Reading a minibinder's interface with a PD-(D/E)XK nuclease family protein

The binder covers a patch formed by the target's first helix, the beta strands beside it and several nearby loops. The target is a PD-(D/E)XK nuclease family protein from Burkholderiales, possibly a single domain of it, and the binder is a mostly helical chain of 63 residues. All structures here are computed, and the effect of each mutation is inferred from how favorable the predicted interface looks, with nothing measured.

Target sequence: MHAVDKTAVIAQLQAFFEWLQQRWPGSTIRVEVPVEANRPDGARLRGRIDMLLDTPDGWVLLDYKSHPGGSRHDDALAREHGPQLSAYARAIEQCTGRAVKERWLYLPVSGRALQLQSAA

Starting binder: MDEELKRFFERAKRMSPSELFREARRLAEKYEGEELARFLYELTKFVPRWLAYRAGRPEELRQ

Predicted structure:
């Protein structure tokens, strides 16, 4: 099975752990953070953020997706998940008074991290 | 395999990063094909929870 190489995937997970520590040194990691937010259309959004990093410069949100595809799918992933992560970010900012600096999708099957860009 | 994973994740609460990934590699030797894919995915979900647990590190914070 060429899609999964056990040595490479475990090495990628170890690199991901080290990347978190190097990219956001001194951060505290929170997992499965419950969040509730109102959408602009009035609908109520409820969910859990997979990983929320408390960094000196603000919060970093990471969400995991099992999507196996490569970077050609980045635009679709950003469109599908971006609005939800933006709503979660706003809720976190309101509750804590601290900015959400970055939003990421981690794709463990392909070993990639995709940073979501601000909508504006 | 499920019982092995549960025991592994319970023991991992007391592991260092080096130990965790060393033991994960050892366990992965037992699995192939779809079982390997499931093991790797479960490990991927586990590592962030383990990182959060270590950030609260009662054992290391007691120094």
């Amino acid at each position: 099975m060429h899609a999964v190489d056990k040595t490479a995937v475990i090495a990628q997970l170890q690199a991901f752990f080290e990347w978190l520590q190097q990219r956001w040194p001194g951060s505290t990691i929170r997992v499965e953070v419950p969040v509730e937010a109102n959408r602009p259309d009035g609908a109520r959004l409820r969910g859990r953020i997979d990983m929320l990093l408390d960094t000196p410069d603000g919060w970093v949100l990471l969400d995991y997706k099992s999507h196996p595809g490569g970077s050609r799918h980045d635009d679709a992933l950003a469109r599908e998940h971006g609005p939800q992560l933006s709503a979660y970010a706003r809720a976190i900012e309101q509750c804590t008074g601290r900015a959400v600096k970055e939003r990421w999708l981690y794709l463990p099957v392909s070993g990639r991290a995709l940073q979501l860009q601000s909508a504006a | 395999m499920d019982e092995e994973l549960k025991r592994f994740f319970e023991r991992a609460k007391r592991m260092s990063p080096s130990e965790l990934f060393r033991e994960a590699r050892r366990l992965a030797e037992k699995y192939e094909g779809e079982e390997l894919a499931r093991f790797l995915y479960e490990l991927t979900k586990f590592v962030p929870r383990w990182l959060a647990y270590r950030a609260g590190r009662p054992e290391e914070l007691r120094q």

Each design mutates the binder of the best design so far, initially this starting one, and is compared with it.

What does tyrosine in place of Phe21, on the binder's second helix, do? The design scores about level with the start, and the mutation is set aside. Phenylalanine lies against the target's Leu13, Gln14 and Phe17, whereas tyrosine keeps only Gln14 as the binder settles differently. Binder Pro48 also trades the target's Tyr64 for Val31. The added hydroxyl seems tolerated but finds no hydrogen-bond partner on the target.

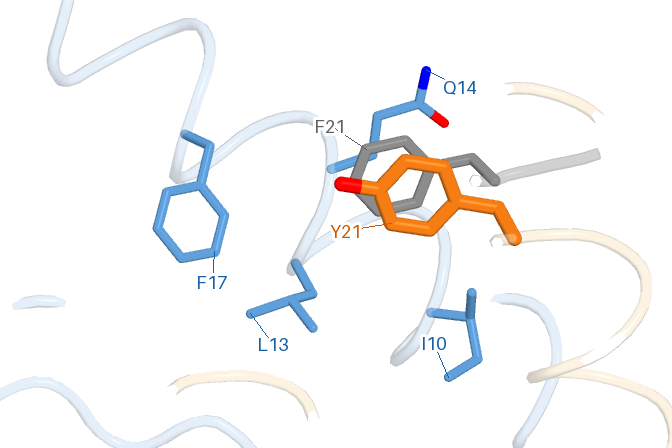
Tyrosine in place of Phe21 near the target's Ile10, Leu13, Gln14 and Phe17, with the old side chain gray, the new one orange and target residues blue. Each close-up shows one of several predicted models, with close polar atoms joined by dashes; only those that persist from model to model count as bonds in the text.

How about glutamate in place of Pro17, together with histidine in place of Leu43? The pair is expected to hurt and is dropped. Binder Pro17 rests on the target's Phe17 and Leu43 on its Leu13, but the variant cannot be placed with confidence. Polar groups probably suit these greasy surfaces poorly, though either mutation could be responsible.

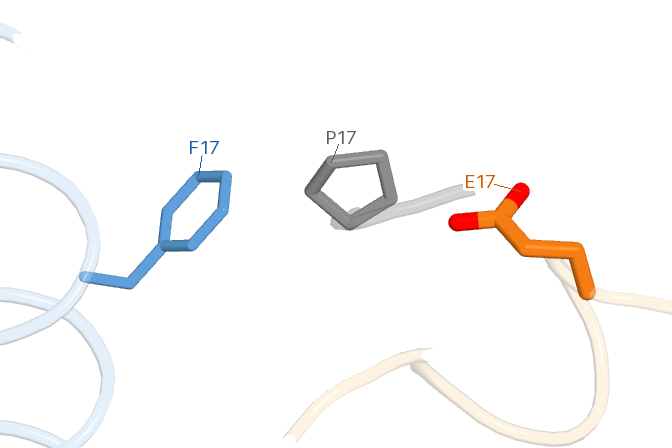
Glutamate in place of Pro17, overlaid on the earlier pose beside the target's Phe17.

What follows from alanine in place of Val47 and lysine in place of Leu51, both on the third helix? This design scores above the start and becomes the best so far. Val47 has no consistent target contact, yet the smaller alanine meets the target's Phe17 and Ile29. Lys51 gives up leucine's contact with Phe17, keeps Ile29 and hydrogen-bonds to the backbone of the target's Pro25. The binder repositions, and its Tyr41 bonds to the target's Asp50. A smaller residue may let the helix sit closer, but the two effects cannot be separated.

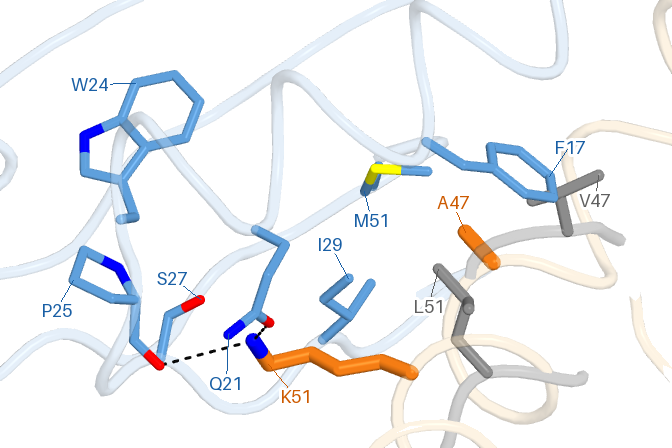
Alanine in place of Val47 and lysine in place of Leu51, with the old binder overlaid on the new pose near the target's Phe17, Pro25 and Ile29.

How does the binder fare with lysine in place of Arg25 and proline in place of Glu32? It scores far below the best design so far, and neither mutation stays. Arg25 leans on the target's Thr7 and Ile10, while Glu32 forms a salt bridge with its Lys6. The variant's position is uncertain. Proline cannot make that bridge and restricts the loop's backbone, although the lysine may contribute too.

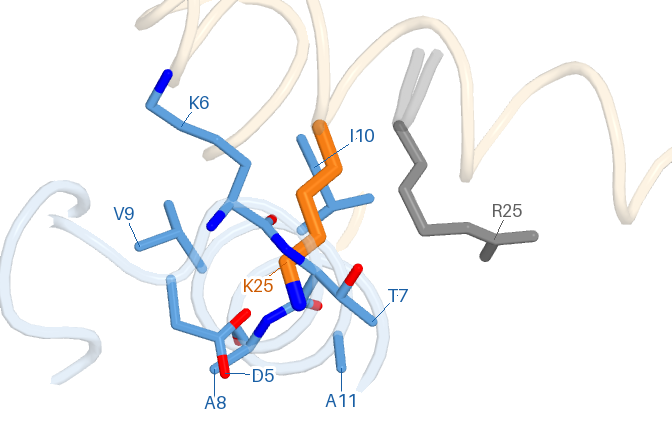
Lysine in place of Arg25, overlaid on the earlier pose near the target's Lys6, Thr7 and Ile10.

What about glutamine in place of Arg25, on its own? This is expected to hurt, so arginine remains. No reliable arrangement emerges to show what replaces the contacts with the target's Thr7 and Ile10. Arginine's length and flat charged tip may cover this spot better than either glutamine or lysine, though only glutamine is tested alone.

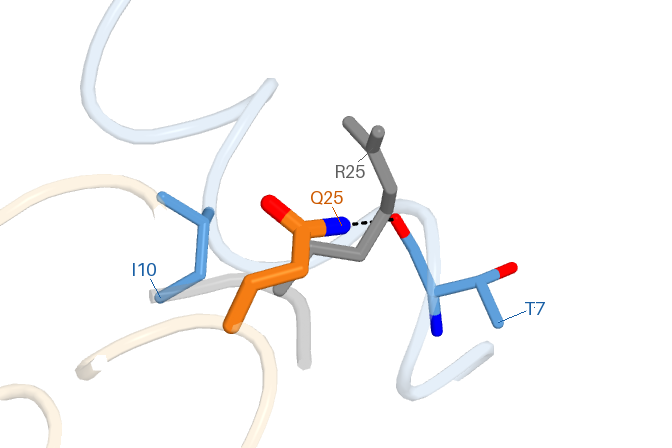
Glutamine in place of Arg25, with the target's Thr7 and Ile10.

What comes of alanine in place of Leu36 and lysine in place of Arg62? The design scores below the best so far and is discarded. Leu36 lies along the target's Lys6, while Arg62 has no lasting contact, and the variant docks uncertainly. Losing leucine's cover over the hydrocarbon part of that lysine is a plausible cause, but it is not isolated.

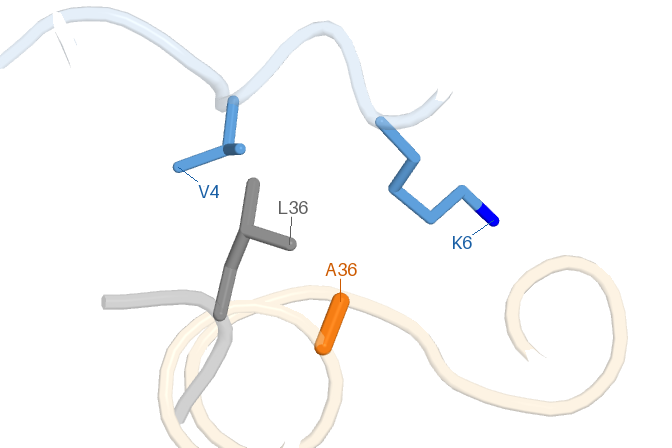
Alanine in place of Leu36, with the target's Val4 and Lys6.

Where do aspartate in place of Tyr31 and asparagine in place of Thr44 lead? Together they are expected to hurt greatly, and both are dropped. Binder Tyr31 hydrogen-bonds through its backbone to the target's Lys6, and Thr44 touches its Tyr64. The variant has no dependable placement. Aspartate retains those backbone atoms, so the cause may be the missing ring's support for the loop, or a more polar residue at 44.

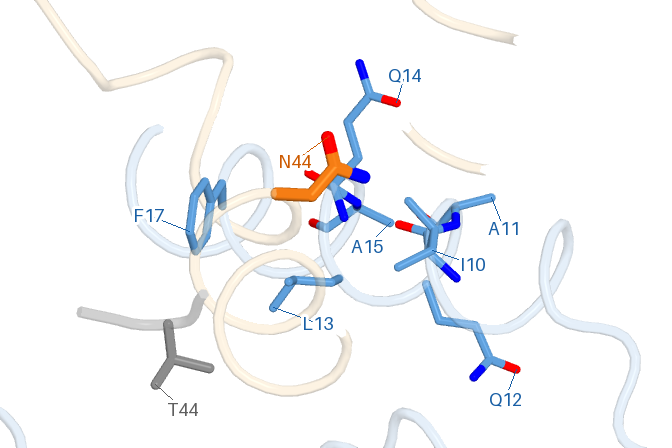
Asparagine in place of Thr44, overlaid on the earlier pose near the target's Ile10, Leu13 and Phe17.

What happens when tyrosine in place of Phe21 is combined with asparagine in place of Glu59? The result scores far above the best design so far and takes over. Tyr21 keeps only Ile10 from phenylalanine's patch of target Ile10, Leu13, Gln14 and Phe17. Glu59 has no regular partner, but Asn59 touches the target's Val31 and pairs with it backbone to backbone, as residues do at the edge of a beta sheet. In the adjusted pose, binder Ala37 reaches the target's Val109, and Tyr41 leaves Asp50 and gains Lys65 and Ser66. Tyrosine alone made little difference earlier, which points toward asparagine, but that was in a different binder sequence and does not settle the credit.

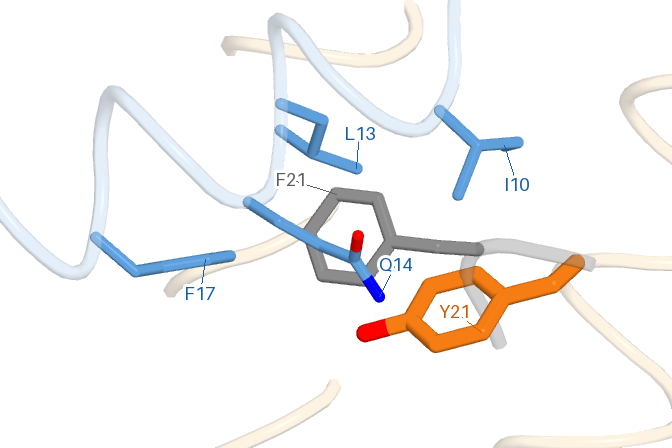
Tyrosine in place of Phe21, with the target's Ile10, Leu13, Gln14 and Phe17.

What is the effect of serine in place of Asp2, near the binder's amino terminus? It is expected to hurt badly and is not kept. Asp2 makes no persistent contact with the target, yet the variant loses a well-defined placement. The contacts do not explain this result.

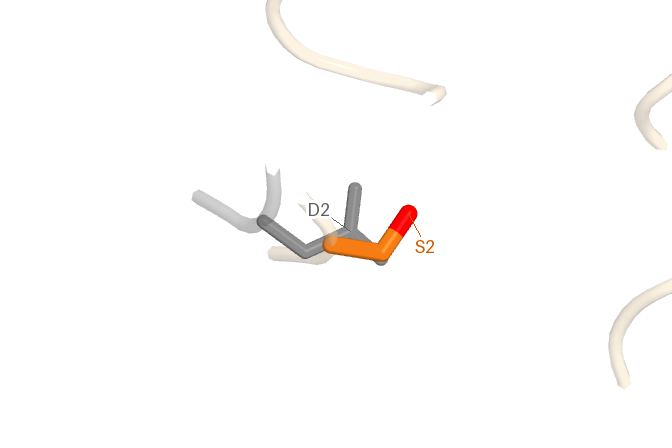
Serine in place of Asp2, overlaid on the earlier pose, with no target residue near enough to draw.

And threonine in place of Glu60, in the binder's terminal strand? The design falls far below the best so far, so glutamate stays. Glu60 rests against the target's Thr28, and the variant's position is unresolved. Threonine generally suits strands, so the loss may reflect its shorter reach or its lack of negative charge near the target's Arg30.

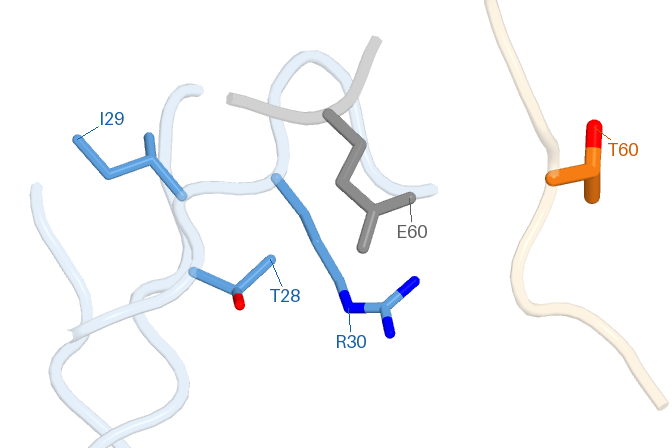
Threonine in place of Glu60, overlaid on the earlier pose by the target's Thr28, Ile29 and Arg30.

What do isoleucine in place of Leu61 and glutamine in place of Arg62 bring? Little change is expected, and neither is carried forward. Ile61 preserves the backbone pairing with the target's Ile29 but loses leucine's packing against it. Where Arg62 only grazes the target's Ser27 and Thr28, Gln62 hydrogen-bonds to Thr28 and the backbone of Gly26. The loss and gain may cancel.

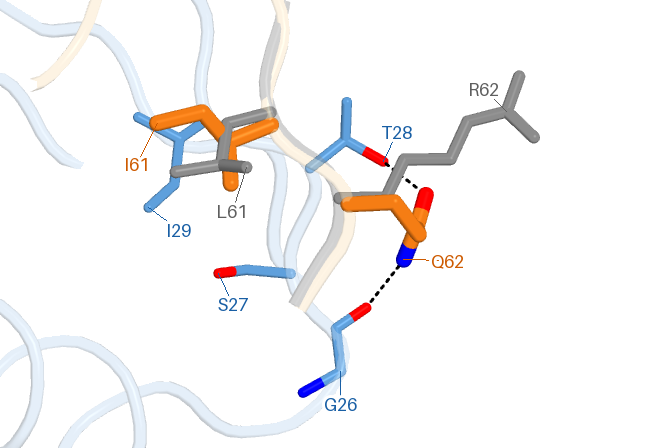
Isoleucine in place of Leu61 and glutamine in place of Arg62, along the target's Gly26 to Ile29.

How do aspartate in place of Ala28 and glutamate in place of Tyr41 perform? They score far below the best design so far and are abandoned. Ala28 just brushes the target's Lys6 and Val9, while Tyr41 spreads across its Tyr64, Lys65, Ser66 and Pro108. The variant cannot be located reliably. Removing that broad ring could be costly, as could squeezing a charge into alanine's small space.

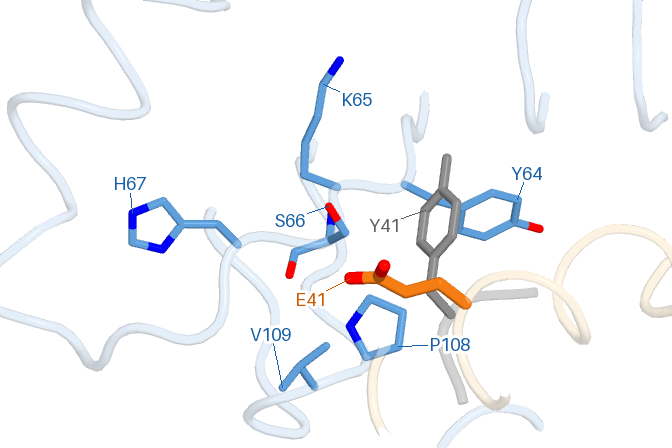
Glutamate in place of Tyr41, overlaid on the earlier pose near the target's Tyr64, Lys65, Ser66 and Pro108.

What results from asparagine in place of Glu29 and phenylalanine in place of Pro48? A large setback is expected, and the design is dropped. The backbone of binder Glu29 hydrogen-bonds to the target's Lys6, and Pro48 nestles against its Phe17 and Met51. The new complex is poorly defined. Phenylalanine may be too bulky there, or asparagine may weaken the second helix.

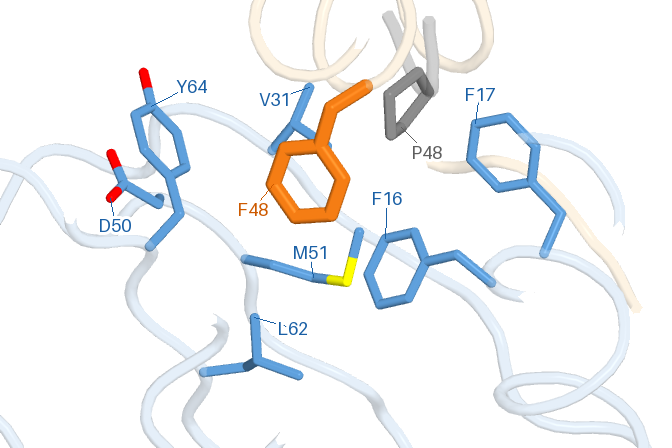
Phenylalanine in place of Pro48, among the target's Phe16, Phe17, Met51 and Tyr64.

What does lysine in place of Leu40, on the third helix, change? It is expected to help, and this becomes the best design so far. Leucine touches the target's Val4 and Pro108. Lysine lies against Val4, Val9 and Val109 and hydrogen-bonds to Gln12 and the backbone of Val109. Its hydrocarbon stem apparently does leucine's job while its amino group reaches polar partners. Elsewhere, binder Gln63 loses a bond to the backbone of the target's Gln21.

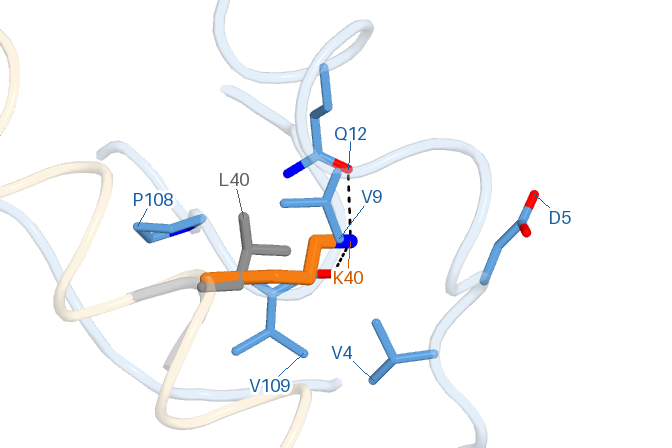
Lysine in place of Leu40, with the target's Val4, Val9, Gln12, Pro108 and Val109.

How does tyrosine in place of Leu61 compare? It scores above the best design so far and is carried forward. Like leucine, it pairs with the backbone of the target's Ile29 and rests against that residue. The differences lie nearby: binder Glu60 meets the target's Arg30, Arg62 bonds to the backbone of Gly26, and Gln63 regains its bond to the backbone of Gln21, though it loses another to that residue and Asn59 loses its packing against Val31. The ring may seat the whole strand better.

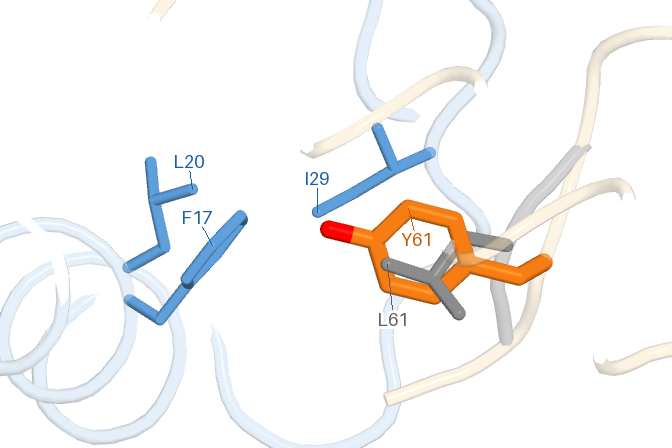
Tyrosine in place of Leu61, beside the target's Phe17, Leu20 and Ile29.

What about isoleucine in place of Arg49 with arginine in place of Gln63? The pair is expected to hurt severely and is not retained. Arg49 lies against the target's Val31 and forms a salt bridge with its Glu32. Gln63 hydrogen-bonds to the target's Ser27 and the backbones of Leu20, Gln21 and Trp24, and its own backbone pairs with Gly26 and Ser27. The variant's placement is doubtful. Isoleucine cannot form the bridge and arginine may not fit glutamine's niche, so either could account for the loss.

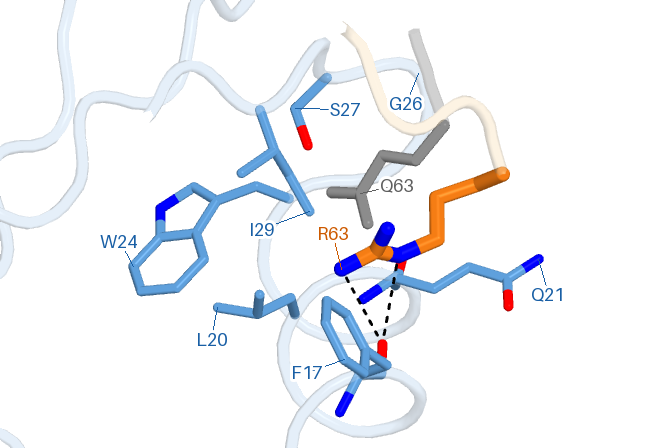
Arginine in place of Gln63, near the target's Leu20, Gln21, Trp24, Gly26 and Ser27.

What does phenylalanine in place of Tyr41 do? It scores about even with the best design so far, and tyrosine stays. Both rings contact the target's Tyr64, Lys65, Ser66 and Pro108, suggesting that the ring matters more than the hydroxyl in this pose.

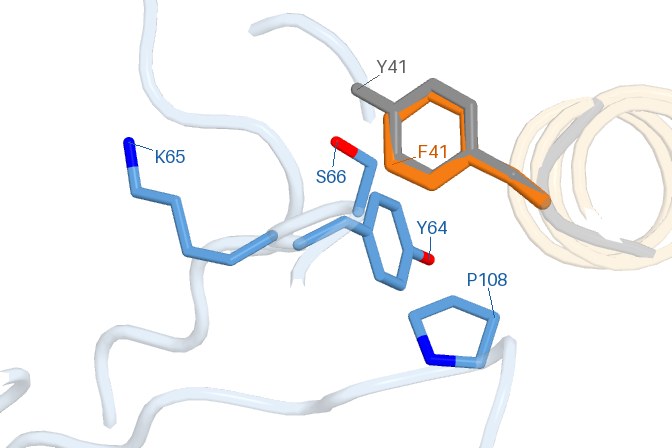
Phenylalanine in place of Tyr41, with the target's Tyr64, Lys65, Ser66 and Pro108.

The best design overall carries Tyr21, Lys40, Ala47, Lys51, Asn59 and Tyr61. It scores far above the start, and its interface is predicted with confidence.

Final binder: MDEELKRFFERAKRMSPSELYREARRLAEKYEGEELARFKYELTKFAPRWKAYRAGRPNEYRQ

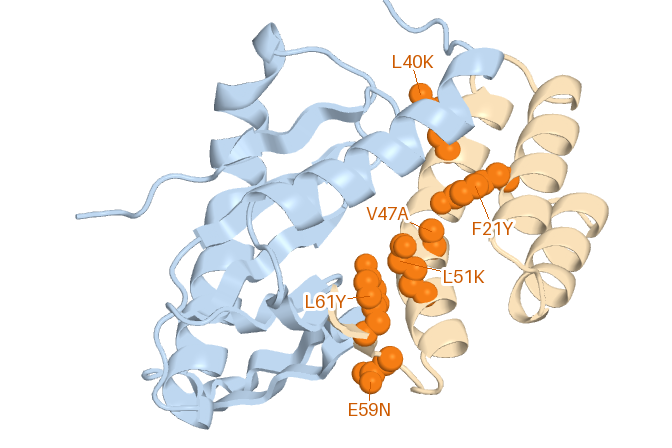
The final complex, with the target pale blue, the binder pale orange and the side chains that differ from the start as orange spheres.

Against this target, the predictions favor a helix laid over the hydrophobic surface of Leu13, Phe16, Phe17, Met51 and Tyr64. Binder Leu43, Thr44 and the compact Ala47 and Pro48 cover it. Position 41 takes an aromatic ring, with or without a hydroxyl, and position 40 benefits from lysine's combination of nonpolar stem and hydrogen-bonding tip. Along the target's first helix, the favored design keeps Arg25 against Ile10 and surrounds Lys6 with Leu36, the charge of Glu32 and the backbones of residues 29 and 31.

The predictions also favor a terminal strand paired with the target's edge from Gly26 to Val31. It uses binder Asn59, Glu60 in a salt bridge with the target's Arg30, a tyrosine at 61 and the amide of Gln63, with Arg49 bridging to the target's Glu32 nearby. They disfavor glutamine at 25, threonine at 60 and, for unexplained reasons, serine at 2. More tentatively, since these mutations come in pairs, they argue against polar replacements on the hydrophobic face, extra bulk at 48 and removing the binder's salt bridges.